# A nanobody at the surface of a diguanylate cyclase

The target was a bacterial diguanylate cyclase, an enzyme that makes the messenger cyclic di-GMP. The site spanned a helical face around its Ala110, an exposed strand around its Ser126, and a neighboring patch near its Ile51. All structures and binding effects described here were predicted by computation, not measured.

Target sequence: MLARQAHTDPLTGVGNRRHFFEEAARELSRSRRNDKPLAMLMLDIDRFKGINDAYGHDAGDAVLRALCATSLATVRTIDVFARIGGEEFAVLLPETAVKEAEPVAERLRARLAVTPVDLPGGKSVSFTVSVGVSAMRPGEDSCEEILKRADKALYEAKAAGRNRVHISNE

Starting nanobody: QVQLQESGGGLVQAGGSLRLSCAASGTILSIYAVGWYRQAPGKERELVAGIDSDGIAIYADSVKSRFTISRDNAKNTVYLQMNSLKPEDTAVYYCAAFGEGGFGPAYWGQGTQVTVSS

This is the structural model for those sequences.
Amino acid sequence: MLARQAHTDPLTGVGNRRHFFEEAARELSRSRRNDKPLAMLMLDIDRFKGINDAYGHDAGDAVLRALCATSLATVRTIDVFARIGGEEFAVLLPETAVKEAEPVAERLRARLAVTPVDLPGGKSVSFTVSVGVSAMRPGEDSCEEILKRADKALYEAKAAGRNRVHISNE
Amino acid sequence: QVQLQESGGGLVQAGGSLRLSCAASGTILSIYAVGWYRQAPGKERELVAGIDSDGIAIYADSVKSRFTISRDNAKNTVYLQMNSLKPEDTAVYYCAAFGEGGFGPAYWGQGTQVTVSS
């Protein structure tokens, strides 16, 4: 039980932050050896505090679960999807250049925007996400730095009006 | 409150076409995106197609190239054109509208039956 909890998020069952970085390090090493591209996405639920305030924390938990189910159904089996923080998620895209990562990010954003979250009492709620995209630079060996650029791009997507994708400049 | 009125369902032979309509009324300025969902007996509800206020459309893999979602903002109506229908497309089709601001309510229509005979 402790070993499983060390790699998975107990609420959603997806990989946790530790799992993400372990897989990312492995895939970064492979990408460097094989001279293949690698991309990362950072996702954050738009106005998540507002959802909890309006509908309660059980509703926020339902949104987190719905986000995970839809995202896993949308990404490929070789991709890694994980919960990095309370409302933050990361995606590792092996063998993917930035031009290929952008449509993946846009598909996730658009699919989540039409994902209903059913609540007790027959209520249904919606949510959106903002997404930041980054890619491995030549010679780069730090998964954390790649994800930091995705996180900065995510911040810019939020500043630009949320519910959108932003690509890291470099 | 948003009210959704679906129409256009019915019985059709395999290979045929139907066009579903979802007309929205009420506080419709709060709607950001519209989706078509379907549910066959004994199966879970699944997304068929969605379209957002920027006109970006998405499709389930099982209907890609056969179905087209579109919107007419002047009529506050979203359409689902369904071509090359298969018996596997038989389901109740639901229109859903998704609220502004990323945390608003989701609204559902009553559903319209689509039956594709072989």

Residues are numbered sequentially along each chain, not by an antibody scheme. Substitutions always refer to the nanobody.

## 1. Ile56→Arg + Phe98→Leu

In the starting design, Ile56 of CDR2 rested against target Glu106, and Phe98 of CDR3 against target Val114, Pro116 and Ser126. The substitutions strengthened the modelled interaction, and the variant became the working design.

Arg56 formed a salt bridge with target Glu106, despite the like charge of target Arg109 nearby. Leu98 kept the same partners, and nanobody Phe103 gained contact with target Tyr55. The charge pair plausibly helped, though neither substitution was tested alone.

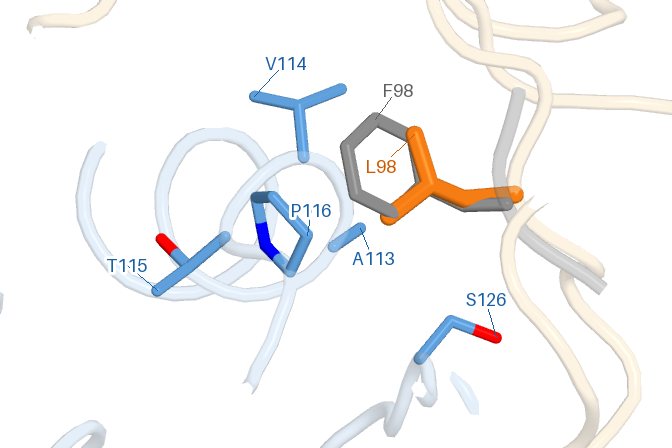
Phe98→Leu beside target Val114, Pro116 and Ser126, with the old side chain gray, the new one orange and target residues blue. Only one of the repeated predictions is pictured each time, with dashes for its possible hydrogen bonds; a bond that most other predictions lack is treated as absent in the text.

## 2. Ile58→Pro + Gly104→Arg

Ile58 of CDR2 touched target Ala110 and Arg111, while the backbone of Gly104 in CDR3 hydrogen-bonded to target Ser126. The modelled interaction became much weaker.

No reliable binding geometry emerged. Arginine may have crowded the closely paired backbones, or proline may have distorted CDR2.

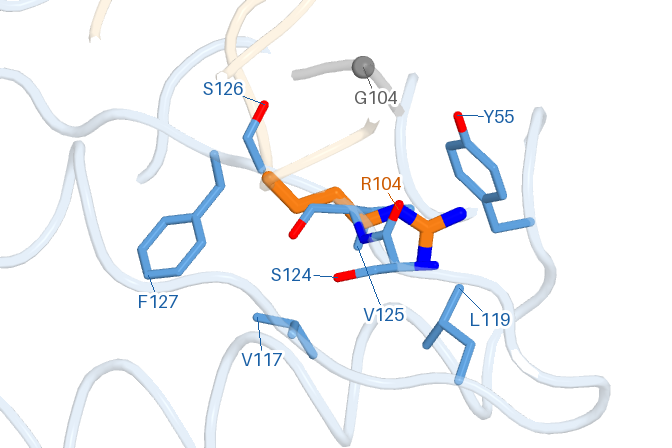
Gly104→Arg, laid onto the earlier pose, near target Tyr55, Val125, Ser126 and Phe127.

## 3. Tyr59→Phe + Glu100→Val

Tyr59 of CDR2 made a backbone hydrogen bond to target Arg111, and Glu100 of CDR3 only grazed target Thr128 and Asn163. This pair sharply weakened the modelled interaction.

Phe59 had no consistent partner. Val100 met target Glu88 and, through its backbone, Asp151, both outside the original site. The former contacts did not explain this displacement.

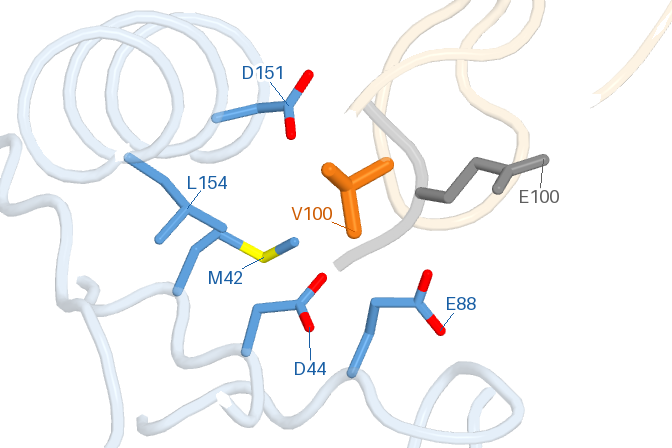
Glu100→Val near target Glu88 and Asp151, with the old binder laid onto the new pose.

## 4. Phe103→Lys + Gly104→His

Phe103 of CDR3 lay against target Arg47, Gly50, Ile51 and Tyr55, and Gly104 bonded to target Ser126. A large loss in the modelled interaction followed.

The nanobody could not be placed with confidence. Lysine probably suited the largely nonpolar patch poorly, while histidine added bulk beside the strand; either could have been responsible.

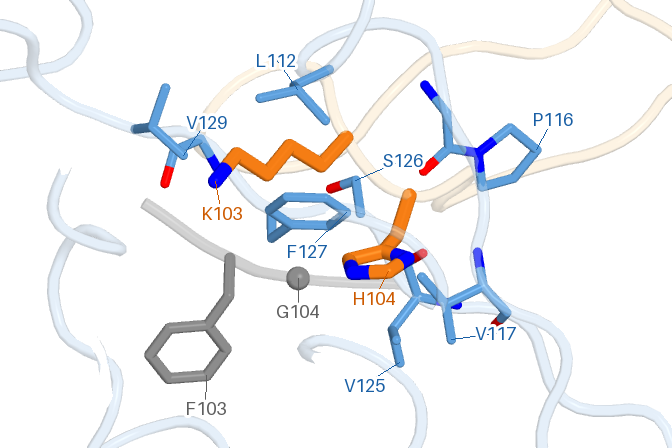
Phe103→Lys + Gly104→His, laid onto the earlier pose, near target Val125, Ser126, Phe127 and Thr128.

## 5. Tyr59→Phe + Gly102→Pro

Tyr59 bonded to target Arg111, and Gly102 of CDR3 paired backbone to backbone with target Thr128. The modelled interaction was far weaker.

No dependable pose was found. Proline lacks an amide hydrogen and restricts the backbone, so it may have disrupted the pairing.

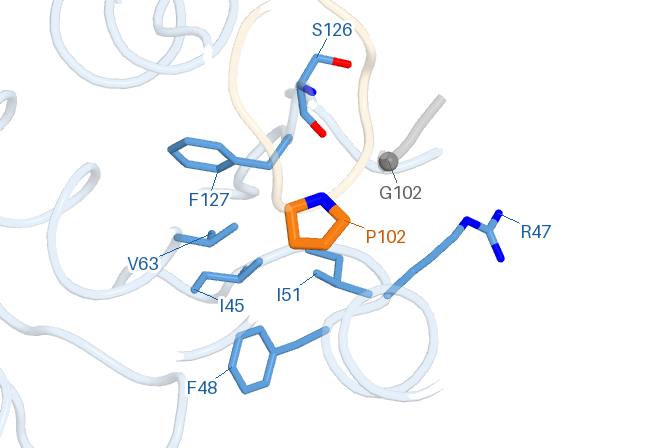
Gly102→Pro, laid onto the earlier pose, near target Arg47, Ile51 and Phe127.

## 6. Gly102→Ser + Ala106→Leu

Gly102 paired with target Thr128. Further along CDR3, Ala106 paired with the backbone of target Ser124 and touched Ser124 and Val125. Together the substitutions greatly weakened the modelled interaction.

The pose was uncertain. Serine might have disfavored a conformation open to glycine, although leucine's size could also have mattered.

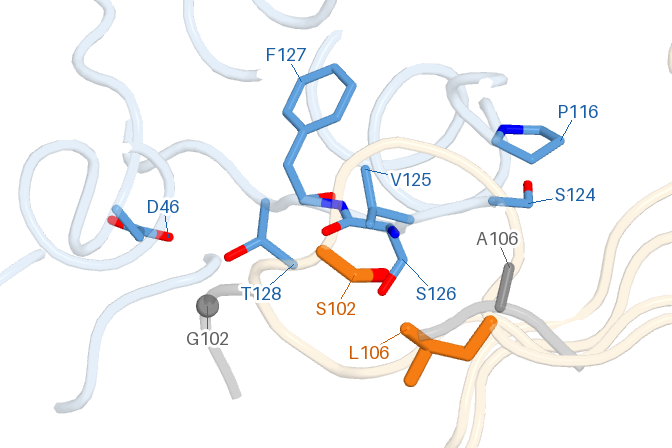
Gly102→Ser + Ala106→Leu, laid onto the earlier pose, along target Ser124 through Thr128.

## 7. Arg56→Met + Gly102→Ala

Arg56 supplied the salt bridge to target Glu106, and Gly102 the backbone bond to target Thr128. The modelled interaction weakened steeply.

No credible placement remained. Methionine could not pair charges, but this was also another loss involving Gly102, suggesting that even a methyl group was unwelcome there.

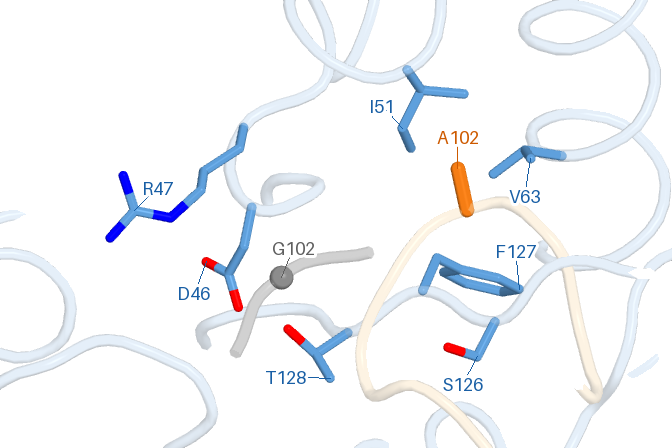
Gly102→Ala, laid onto the earlier pose, near target Arg47, Phe127 and Thr128.

## 8. Glu100→His + Gly104→Ala

Glu100 brushed target Thr128 and Asn163, while Gly104 bonded to target Ser126. The result was a much weaker modelled interaction.

The complex had no trustworthy geometry. Large and small replacements of Gly104 had now accompanied losses, hinting at a need for glycine, though His100 may have contributed.

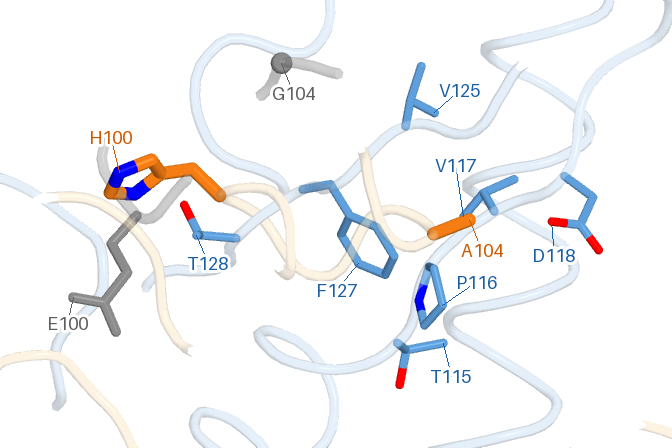
Glu100→His + Gly104→Ala, laid onto the earlier pose, near target Val125, Phe127 and Thr128.

## 9. Ala33→Val + Leu98→Arg

Ala33 of CDR1 lightly touched target Ala113 and Val114, and Leu98 sat against target Val114, Pro116 and Ser126. The modelled interaction grew far weaker.

New contacts could not be assigned reliably. Burying a charge against a mostly nonpolar surface was a plausible cost, as was crowding by valine.

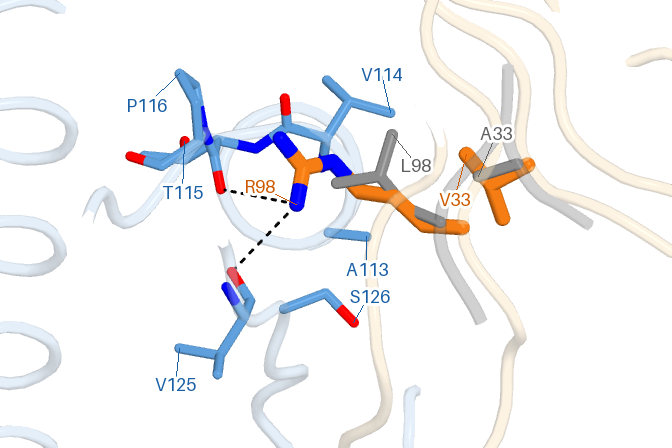
Leu98→Arg + Ala33→Val beside target Ala113, Val114 and Pro116.

## 10. Tyr59→Phe + Gly99→Ala

Both old residues hydrogen-bonded through their backbones, Tyr59 to target Arg111 and Gly99 of CDR3 to target Ser126. The modelled interaction was essentially unchanged, and the working design was retained.

Both bonds survived, although nanobody Ala106 lost contact with target Val125. Since Phe59 was tolerated here, Val100 and Pro102 became the likelier causes of the losses in trials 3 and 5.

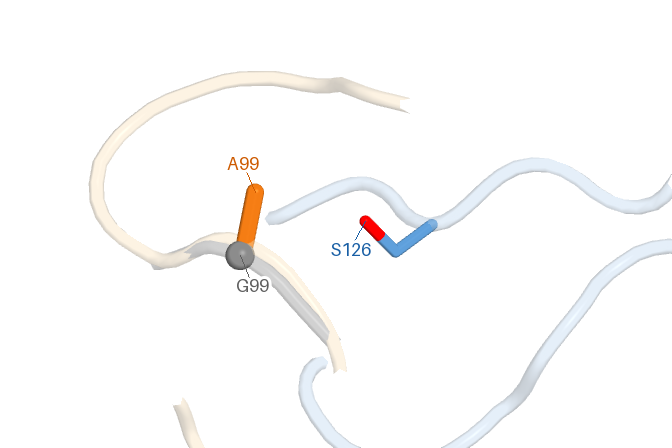
Gly99→Ala beside target Ser126.

## 11. Leu98→Met + Glu100→Gly

Leu98 contacted target Val114, Pro116 and Ser126, whereas Glu100 lay at the margin near target Thr128 and Asn163. These changes left the modelled interaction much weaker.

No convincing pose resulted. Lost contacts offered little explanation, but another glycine may have loosened an already flexible loop.

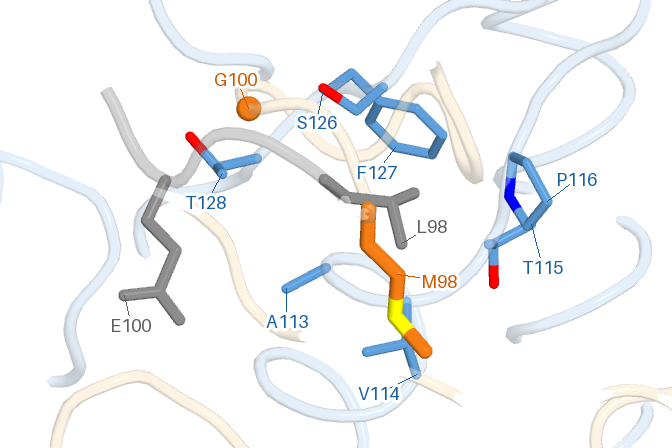
Leu98→Met + Glu100→Gly, laid onto the earlier pose, near target Val114, Pro116 and Thr128.

## 12. Ile58→Val + Gly99→Pro

Ile58 rested on target Ala110 and Arg111, and Gly99 bonded to target Ser126. The modelled interaction became stronger, and both substitutions entered the working design.

Val58 and Pro99 preserved those contacts. Nanobody Arg56 now also packed against target Glu106 and Ala110, while nanobody Ala106 lost target Val125. The smaller valine may have let CDR2 settle closer, or proline may have steadied CDR3.

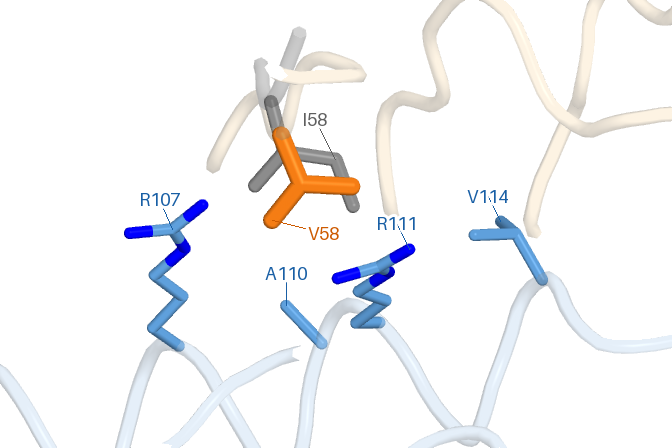
Ile58→Val beside target Ala110, Arg111 and Val114.

## 13. Arg56→Tyr + Phe103→His

Arg56 engaged target Glu106 and Ala110, and Phe103 covered target Arg47, Gly50, Ile51, Ala54 and Tyr55. The pair produced a far weaker modelled interaction.

The nanobody adopted a different pose, with Tyr56 against target Ala73 and Arg111, and His103 hydrogen-bonded to target Arg164. Losing both a salt bridge and a nonpolar anchor probably undermined the original arrangement.

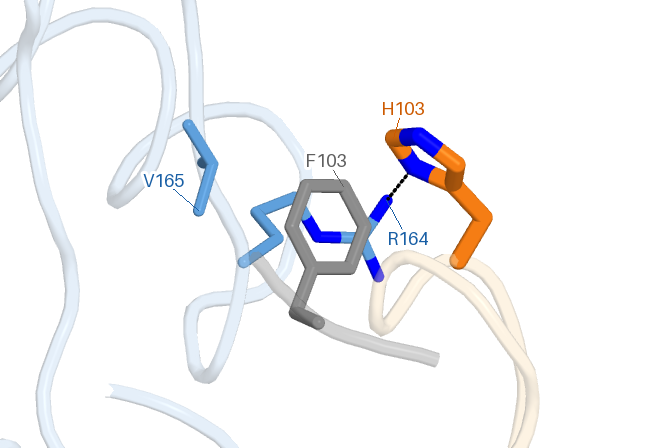
Phe103→His near target Arg164 and Val165, with the old binder laid onto the new pose.

## 14. Asp52→Val + Ala106→Val

Asp52 of CDR2 formed a salt bridge with target Arg109, and Ala106 touched and paired with target Ser124. The modelled interaction strengthened, and the working design took up both substitutions.

Val52 packed against target Ala110. Nanobody Asp54 took over the bridge to target Arg109, albeit near the like-charged target Glu106. Val106 kept the backbone bond and touched target Pro116, Ser124, Val125 and Ser126, while nanobody Glu100 gained a hydrogen bond to target Asn163. The likely benefit was added nonpolar packing with the charge pairing preserved.

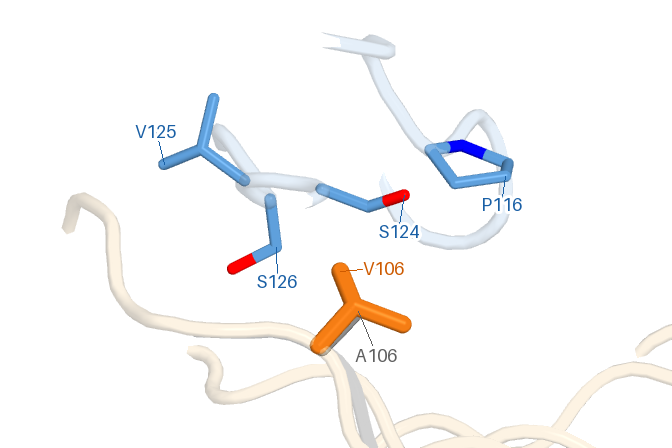
Ala106→Val beside target Pro116, Ser124, Val125 and Ser126.

## 15. Asp54→Arg + Glu100→Tyr

Asp54 of CDR2 bridged to target Arg109 near target Glu106, and Glu100 bonded to target Asn163. The modelled interaction weakened, so the working design stood.

Arg54 found no stable partner. Tyr100 hydrogen-bonded to target Arg109 and touched Ala113 and Asn163, and nanobody Asp61 gained a salt bridge with target Arg111. However, nanobody Ala33 and Arg56 lost their packing on target Ala113 and Ala110, respectively. Reversing the charge facing target Arg109 probably contributed to the decline.

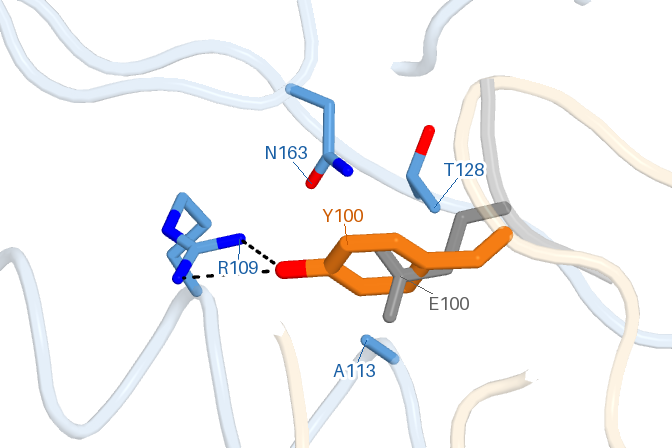
Glu100→Tyr beside target Arg109, Ala113 and Asn163.

## What the predictions favored

The best design came from trial 14 and carried Asp52→Val + Ile56→Arg + Ile58→Val + Phe98→Leu + Gly99→Pro + Ala106→Val. Its modelled interaction was far stronger than the starting design's, and its interface was confidently predicted.

Final nanobody: QVQLQESGGGLVQAGGSLRLSCAASGTILSIYAVGWYRQAPGKERELVAGIVSDGRAVYADSVKSRFTISRDNAKNTVYLQMNSLKPEDTAVYYCAALPEGGFGPVYWGQGTQVTVSS

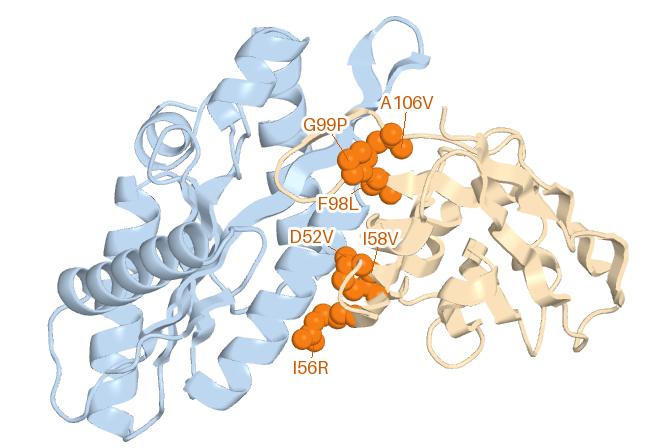
The final complex, with the target pale blue, the nanobody pale orange and side chains differing from the start as orange spheres.

Along the target strand, the predictions favored backbone pairing of nanobody Gly102, Gly104 and Val106 with target Thr128, Ser126 and Ser124. Nanobody Phe103 covered the patch around target Ile51, and compact nonpolar residues suited the rest: Val52 and Val58 on target Ala110, Leu98 and Val106 on target Pro116.

Charges were best matched, with nanobody Asp54 facing target Arg109 and nanobody Arg56 facing target Glu106. The untested framework residues Tyr37, Arg45 and Trp108 added bonds to target Val114, Asp118 and Ser124, respectively.

Nanobody position 99 accepted alanine or proline. Every replacement of its Gly102, Gly104, Phe103, Glu100, Leu98 or Arg56, however, accompanied a predicted loss. Although paired substitutions left individual blame uncertain, the predictions favored keeping those residues, and especially avoiding side chains at the two glycines or charge on the nonpolar patches.